# Designing an antibody around a phenylalanine on a TonB-dependent receptor

Let's begin with a phenylalanine. It sat in a loop between two aspartates on our target, a TonB-dependent receptor, or perhaps one domain of it, from unclassified Bacteroides.

Here is the target: MAADDAKDKESATAKISISGTIIDETTGESLAGVSVSLEGTDRTVYTDFDGKFKFSGVAPGEYTIKTTFISYKAFSSKVNAEPNKKNALNVKLKSLAM

And the starting antibody Fv: VH: QVKLVESGGGVVQPGRSLRLSCEASGFTISSYYMHWVRQAPGKGLEWVAVIIPDGSETYYADSVKGRFTISRDNSKNTVFMQMDSLRAEDTAVYYCHRLGLKKDDFSSYWGQGTLVTVSS VL: DIQMTQSPSTLSASVGDRVTITCRASQFISDLLAWYQQKPGKAPKLLIYKATSLESGVPSRFSGSGSETHFTLTISSLQPDDVATYYCQELIPGSFTFGQGTKVEIK

The two are predicted to dock like this:
């Protein structure tokens, strides 16, 4: 039981990833350099030139993704990170321009 | 051909003001983020400011916040920088820079720069 | 605030030498990095974008590598025309910090 429990925890800590793509809601353009935070952790990543982000080495569980980007409305969404699942988000950001 | 031409540099005393202009040709600035980058004599490059395409948002390096104002007049295809309360540390060549960060349209175009000298 | 630490500050090498310049970001910045060349009295010129993509018209002896926080510009065989100062820049919107520069000279 203890050995199986340790192996299950090692499997659970065999980290998974959370990923996504961020675009402008109106134009459909990929947004590079968007700051993406995983709430409750100190982890922040930035989208690449394809608008893609990835958090590697994430334990299974429920998280909140938050974005910050120049001239765009902040975004927040829950994600339930599960083993053997893609754990991918498609994020659309609204411009702050009036 | 994309071209950026800066003007308005000169020699001024500390505490005075200058206004820089950057006239663009070969493209319409209305679709682009436009930047100012400066370089003190014998020193490295320092990013100064950016303005978004419609002009509604501006961002500044901490060293110039509250003293410099970037603006644009898209109808004249021109970017400006109003520089107030100038200090000796602001002495530099000021470059206008178009930096495009789109996935399929990365670009970097620089003007030749305009020299600002702040000395007593 | 993203800090970009570039090394070395000055580099002297012989024609034909392999030259390596490094740039280190204080945060993960993905592939959001550009390299520029600046010759005396002239504006900077883009060499590399997306950390590794060679700009059109740039000689193939230039290459960029790295991702995340550690980036390298390499000149495989230094030529006299490569005497210049080189800068990295992180491309996070609203930050756009340059490295301090690396001056490359020929012995």
């Amino acid at each position: 039981m203890a050995a199986d429990d340790a192996k299950d925890k090692e499997s659970a800590t065999a980290k998974i990833s959370i990923s996504g793509t961020i675009i402008d809601e109106t134009t459909g353009e990929s947004l590079a350099g968007v700051s993406v935070s995983l709430e409750g952790t100190d982890r922040t990543v930035y989208t690449d030139f394809d608008g893609k982000f990835k958090f590697s080495g994430v334990a299974p569980g429920e998280y909140t993704i938050k974005t910050t980007f120049i001239s765009y409305k902040a975004f927040s969404s829950k994600v339930n990170a599960e083993p053997n699942k893609k754990n991918a988000l498609n994020v659309k950001l609204k411009s702050l321009a009036m | 051909q994309v071209k950026l031409v800066e003007s308005g540099g000169g020699v001024v005393q500390p505490g005075r003001s200058l206004r820089l202009s950057c006239e663009a040709s070969g493209f319409t600035i209305s679709s682009y983020y436009m930047h100012w980058v400066r370089q003190a004599p014998g020193k490295g490059l320092e990013w100064v400011a950016v303005i978004i395409p419609d002009g509604s948002e501006t961002y500044y390096a901490d060293s110039v916040k509250g003293r410099f104002t970037i603006s644009r007049d898209n109808s004249k295809n021109t970017v400006f920088m109003q520089m107030d309360s100038l200090r000796a540390e602001d002495t530099a060549v000021y470059y206008c820079h178009r930096l495009g960060l789109k996935k399929d349209d990365f670009s970097s175009y620089w003007g030749q720069g305009t020299l600002v000298t702040v000395s007593s | 605030d993203i800090q970009m630490t570039q090394s070395p500050s000055t580099l002297s090498a012989s024609v034909g030498d392999r030259v390596t310049i490094t740039c280190r970001a204080s945060q993960f910045i993905s592939d959001l990095l550009a390299w520029y060349q600046q010759k005396p009295g002239k504006a900077p010129k883009l060499l590399i974008y997306k950390a590794t993509s060679l700009e059109s018209g740039v000689p193939s002896r230039f290459s960029g590598s790295g991702s995340e926080t550690h980036f390298t510009l390499t000149i495989s065989s230094l030529q006299p025309d490569d005497v210049a100062t080189y800068y990295c820049q992180e491309l996070i919107p609203g930050s756009f910090t340059f490295g301090q520069g690396t001056k490359v000279e020929i012995k």

Every structure and outcome here was computed rather than measured, with each effect judged by comparing predicted interfaces. Numbering is sequential along each chain, and antibody residues are always marked heavy or light.

That phenylalanine, target F49, lay against heavy L101 and F106 and light L32, K50 and L91. Elsewhere, light CDR3 reached target Y46, G33, F69 and I70, while heavy K102 and K103 formed salt bridges with target E29 and D50.

## Heavy Y33F/I52T

Our first mutant took the hydroxyl off heavy Y33, which grazed target I70, and put threonine at heavy I52, which grazed target S71. It ranked about the same, so the start remained the running best. Both new residues brushed target S71, suggesting some tolerance at this edge.

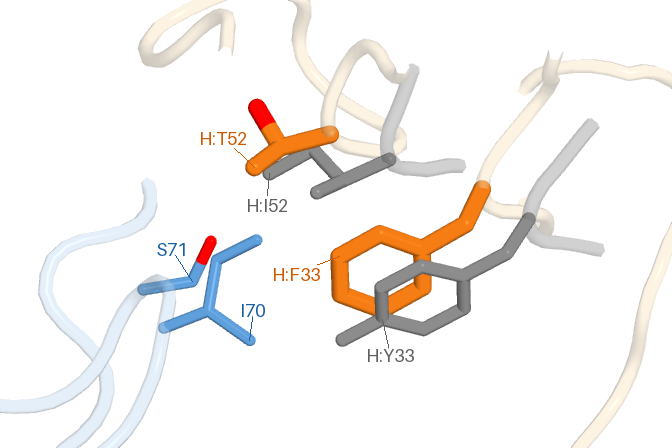
Heavy Y33F/I52T by target I70 and S71, with old side chains gray, new ones orange and target residues blue. These views use one predicted model apiece and draw its polar contacts as dashes; the text goes by what most predictions agree on, which may be fewer bonds.

## Heavy I52L and light L91I

Now for two isomer swaps: heavy I52L beside target S71, and light L91I against target F49. The modelled interface deteriorated. The pose was uncertain, but since both residues stayed hydrophobic, shape presumably mattered.

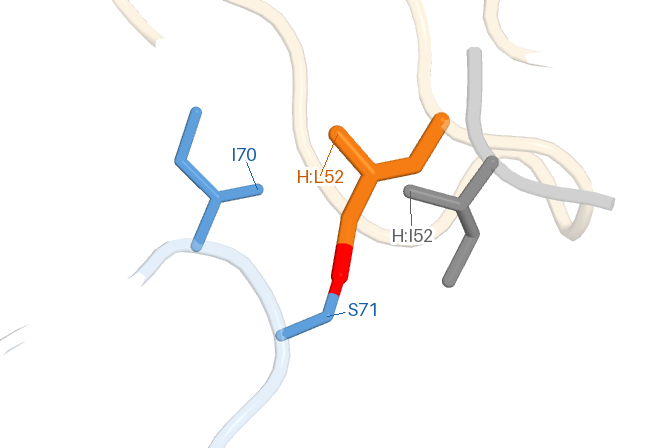
Heavy I52L near target I70 and S71.

## Heavy Y59F and light P93Q

Heavy Y59, resting on target I70, became phenylalanine, and light P93, nestled against target G33, F69 and I70, became glutamine. This mutant was predicted to bind far more weakly. No reliable pose emerged; perhaps light CDR3 needed proline's rigid ring.

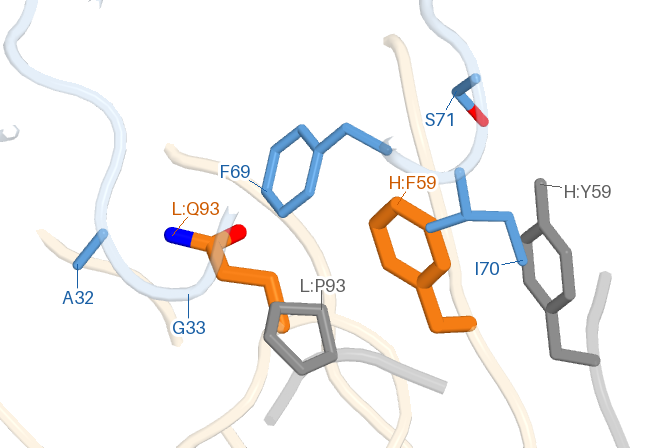
Light P93Q and heavy Y59F with target G33, F69 and I70.

## Heavy Y33F/E57Q and light G94Q

Heavy Y33F returned with heavy E57Q and light G94Q. Heavy Y33 and light G94 had skimmed target I70, and heavy E57 target S71. The trio ranked better and became the running best.

Heavy F33, light Q94 and the unchanged heavy I52 now pressed on target I70, while heavy Q57 brushed target I70, S71 and L96. Enclosing that hydrophobic isoleucine probably helped, though we can't credit any single swap.

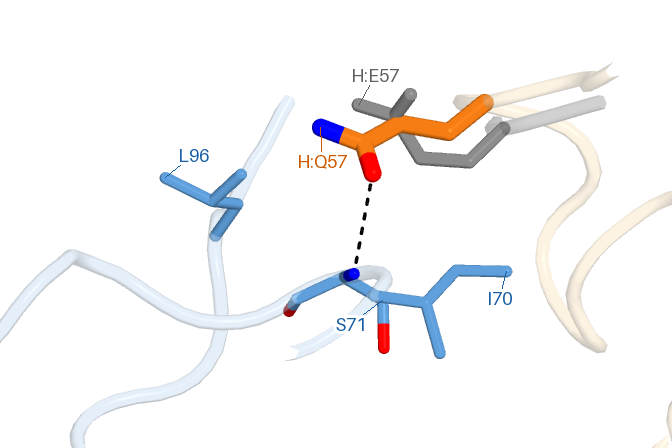
Heavy E57Q near target I70, S71 and L96.

## Light S30R/P93M

Next, arginine replaced light S30, against target D48, and methionine replaced light P93, against target G33, F69 and I70. The result was a far poorer predicted binder. Its placement was unresolved, though losing the compact proline was again a plausible cause.

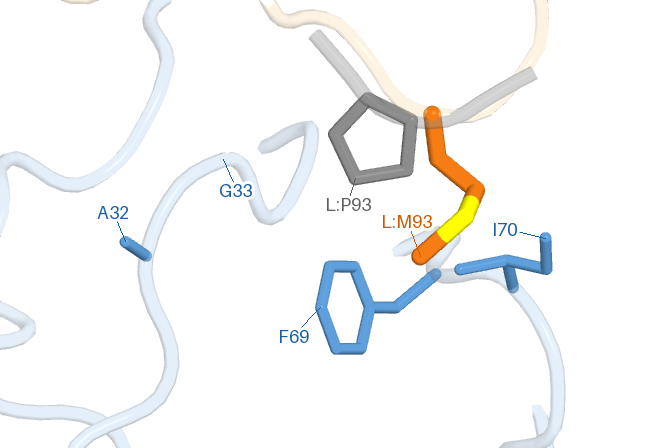
Light P93M laid onto the earlier pose, by target G33, F69 and I70.

## Heavy S56G and light D31R

Heavy S56, without a steady partner, became glycine, and light D31, against target D48 and F49, became arginine. The pair was predicted to diminish binding. We had no dependable pose, but arginine's bulk may have outweighed any attraction to target D48.

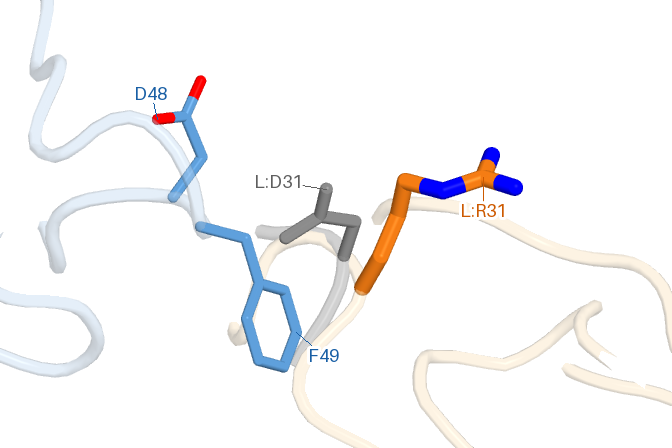
Light D31R beside target D48 and F49.

## Heavy L101F and light P93V

Here phenylalanine replaced heavy L101, which skimmed target A32 and F49, and valine replaced light P93 on target G33, F69 and I70. The mutant ranked far worse. Its contacts were uncertain; possibly even a small hydrophobe couldn't mimic proline's backbone constraint.

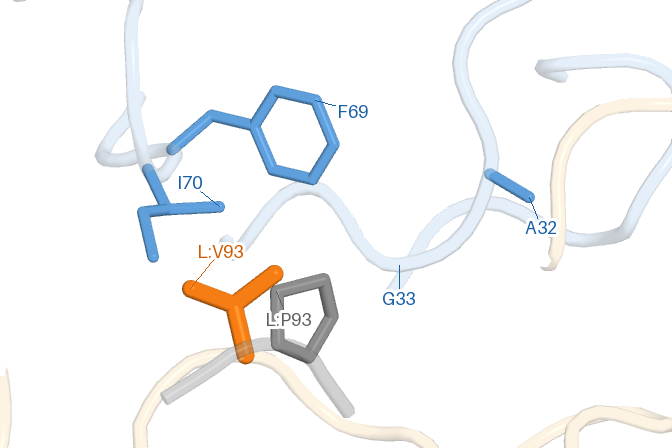
Light P93V with target A32, G33, F69 and I70.

## Heavy Q57A/L101G

What about trimming? Heavy Q57A shortened a residue grazing target I70, S71 and L96, and heavy L101G removed a side chain grazing target A32 and F49. The modelled interface deteriorated sharply. No pose was convincing, but glycine may have loosened heavy CDR3.

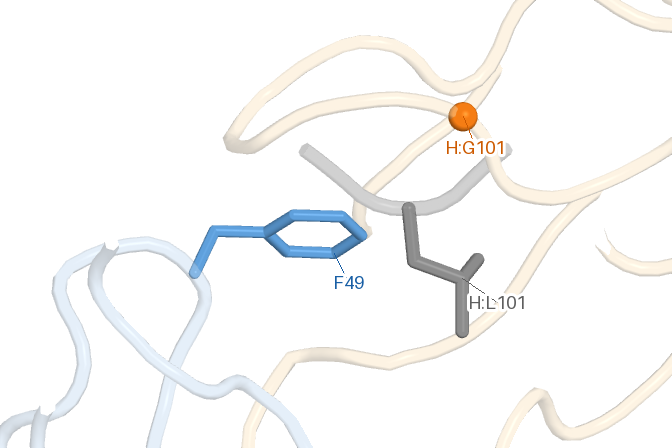
Heavy L101G laid onto the earlier pose, near target F49.

## Heavy D105Y and light F96L

Heavy D105Y and light F96L changed residues with no steady hold on the target. Together they were predicted to boost binding, and both joined the running best.

Heavy Y105 just reached target F49, light L96 stayed out of contact, and heavy L101 settled onto target A32. Meanwhile, heavy K103 lost its salt bridge to target D50, and light P93 its packing on target G33. These mixed changes didn't clearly explain the gain.

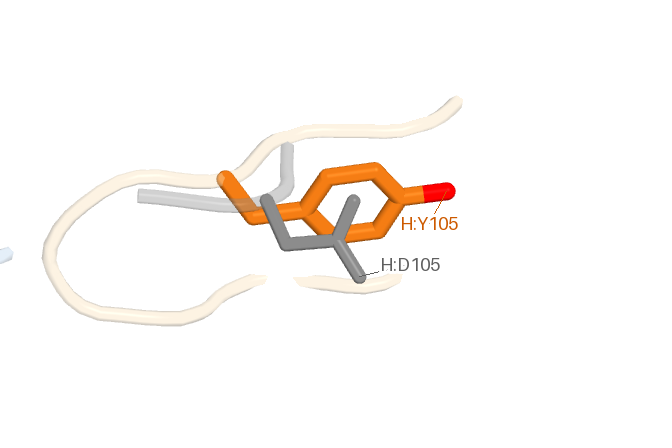
Heavy D105Y, with no target residue close enough to draw.

## Heavy V50F and light D31L

Heavy V50, on target I70, grew to phenylalanine. Light D31, which touched target D48 and hydrogen-bonded to the backbone of target F49, became leucine. This made a much poorer predicted binder.

Light L31 lay against target F49, but its side chain couldn't hydrogen-bond. Heavy F50 kept target I70 and may have crowded heavy I52, which lost its packing on target I70 and S71.

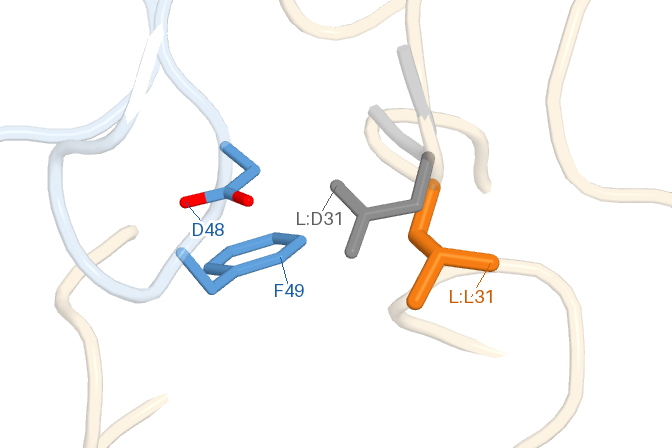
Light D31L beside target D48 and F49.

## Heavy T28S and light Q27G

Heavy T28, with no steady contact, became serine, and light Q27, hydrogen-bonded to target Y46, became glycine. The mutant was predicted to bind more tightly and took over as the running best.

Neither new residue held the target, but next door, light F28 gained a backbone-to-backbone hydrogen bond with target Y46. Glycine may have freed the loop to pair with that strand.

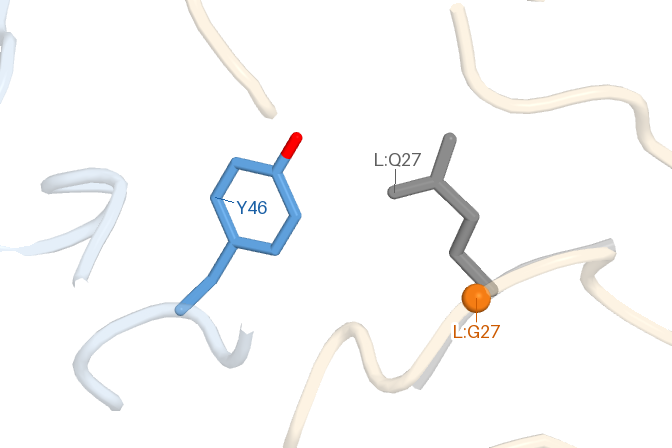
Light Q27G near target Y46.

## Heavy Y59I and light S53K

Isoleucine then replaced heavy Y59 on target I70, and lysine replaced light S53, which had no steady partner. The modelled interface improved, and the running best took both swaps.

Heavy I59 still met target I70, so an aromatic ring seemed unnecessary, and light K53 made no lasting contact. Light L32 gained packing on target D48 while light P93 lost it on target I70, leaving the source of the gain unclear.

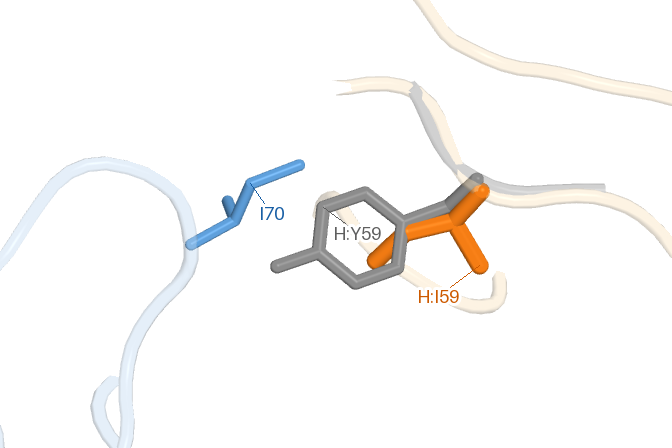
Heavy Y59I beside target I70.

## Light D31W/K50R

Light D31W/K50R enlarged two neighbours of target F49; light D31 also bonded to its backbone and sat near the like-charged target D48. The pair ranked far worse.

Light R50 held on to target F49, but light W31 only grazed it and heavy F106 lost its packing there. Heavy K103 regained its salt bridge, yet the added bulk probably distorted the pocket.

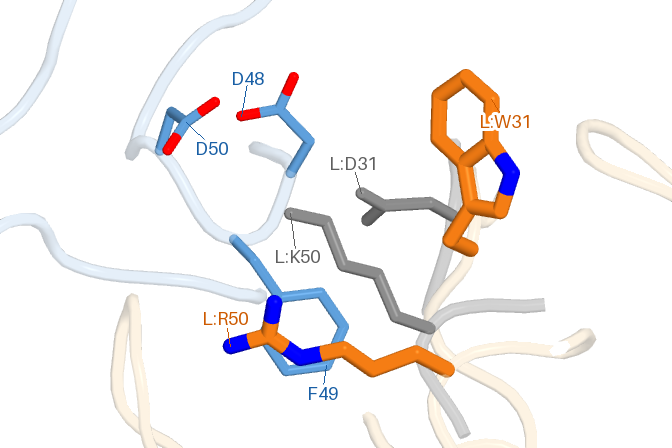
Light D31W/K50R with target D48, F49 and D50.

## Heavy K103R and light P93T

Heavy K103, on target D50, became arginine, and light P93, on target F69, became threonine. These swaps were predicted to diminish binding greatly. The pose was unreliable, but with the positive charge preserved, the proline seemed the likelier loss.

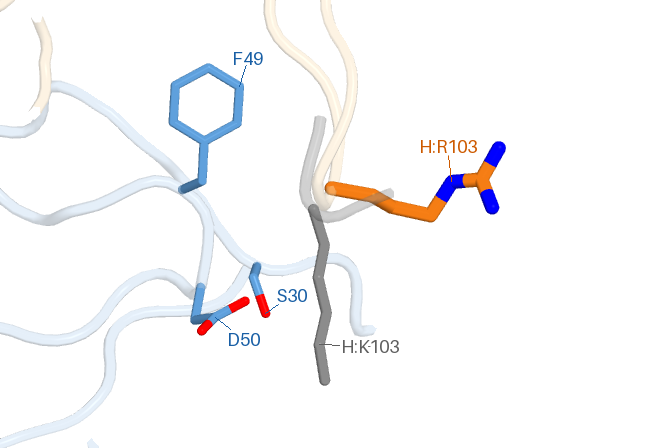
Heavy K103R laid onto the earlier pose, near target S30, F49 and D50.

## Light S30D/D31G

Light S30D/D31G shifted an aspartate back one position. Both old residues touched target D48, and light D31 also held target F49. The modelled interface deteriorated markedly.

Light D30 lost contact, light G31 only skimmed target F49, and the hydrogen bonds to the backbones of target F49 and Y46 disappeared. Charge repulsion and a missing anchor may have displaced the loop.

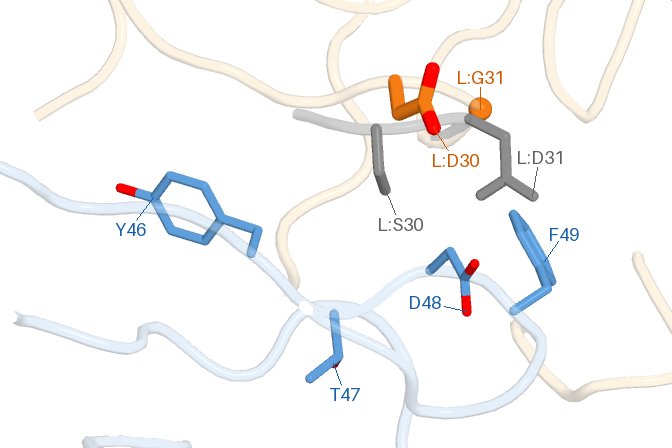
Light S30D/D31G with target Y46, D48 and F49.

## Heavy F106I and light K50F

Heavy F106I and light K50F moved an aromatic ring between two positions touching target F49. The mutant was predicted to bind much more weakly. Light F50 met target A32 and F49, but heavy L101 lost its packing on both, and heavy I106 scarcely reached target F49. Apparently the new ring couldn't replace the pocket's heavy-chain wall.

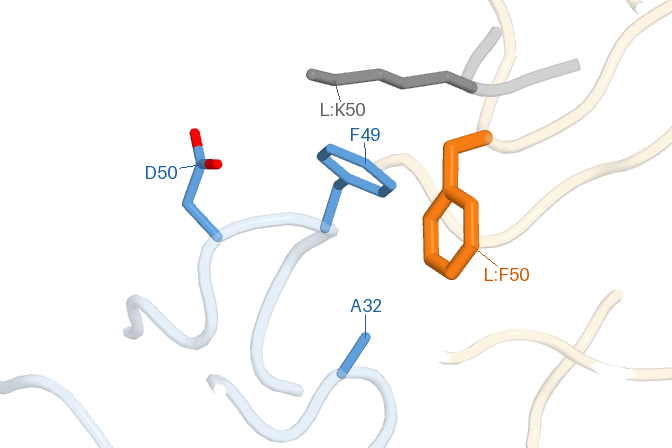
Light K50F near target A32, F49 and D50.

## Heavy L101R and light L91Y

Arginine replaced heavy L101, on target A32 and F49, and tyrosine replaced light L91, also on target F49. This ranked far worse. Without a trustworthy pose, we can only suspect that larger, more polar residues fitted this hydrophobic pocket poorly.

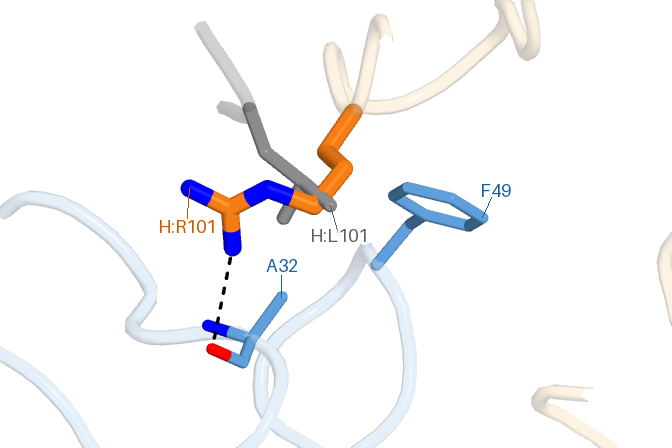
Heavy L101R beside target A32 and F49.

## Heavy V50F/L101F and light S30K

Phenylalanines replaced heavy V50, grazing target I70, and heavy L101, on target A32 and F49, while lysine replaced light S30, on target D48. We got a far poorer predicted binder.

All three packed against those partners, and light K30 even formed a salt bridge with target D48. But light I2 and F28 lost their hold on target V45 and Y46, so the extra bulk may have pushed the light chain off that strand.

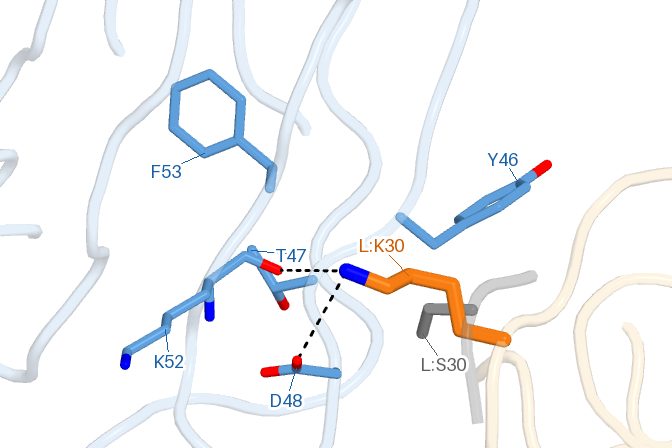
Light S30K with target Y46, T47 and D48.

## What this target wants from a binder

The overall best carried heavy T28S/Y33F/E57Q/Y59I/D105Y and light Q27G/S53K/G94Q/F96L. It ranked far better than the start, with a confidently predicted interface.

Here is its sequence: VH: QVKLVESGGGVVQPGRSLRLSCEASGFSISSYFMHWVRQAPGKGLEWVAVIIPDGSQTIYADSVKGRFTISRDNSKNTVFMQMDSLRAEDTAVYYCHRLGLKKDYFSSYWGQGTLVTVSS VL: DIQMTQSPSTLSASVGDRVTITCRASGFISDLLAWYQQKPGKAPKLLIYKATKLESGVPSRFSGSGSETHFTLTISSLQPDDVATYYCQELIPQSLTFGQGTKVEIK

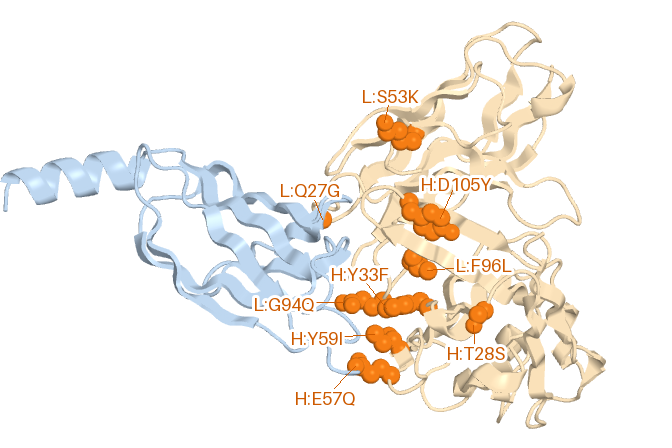
The final complex, with the target pale blue, the binder pale orange and side chains that differ from the start as orange spheres.

So what did the predictions favor? First, a snug pocket for target F49: leucines at heavy 101 and light 32 and 91, aromatic heavy F106 and the long side chain of light K50. Second, hydrophobic cover for target I70 from heavy F33, I52 and I59, with light Q94 hydrogen-bonding to its backbone.

Third, they favored a close-fitting light chain, with light F28 paired to the backbone of target Y46, light I2 and I92 against that tyrosine, and light P93 on target F69. Small, polar light S30 and D31 suited the site, the latter bonding to the backbone of target F49 despite the nearby negative charge. Heavy K102 supplied a salt bridge to target E29.

The predictions argued against replacing light P93, light D31 or heavy L101, crowding the pocket, or trading backbone hydrogen bonds for a salt bridge. Because the swaps always came in groups, each of those lessons remains an inference.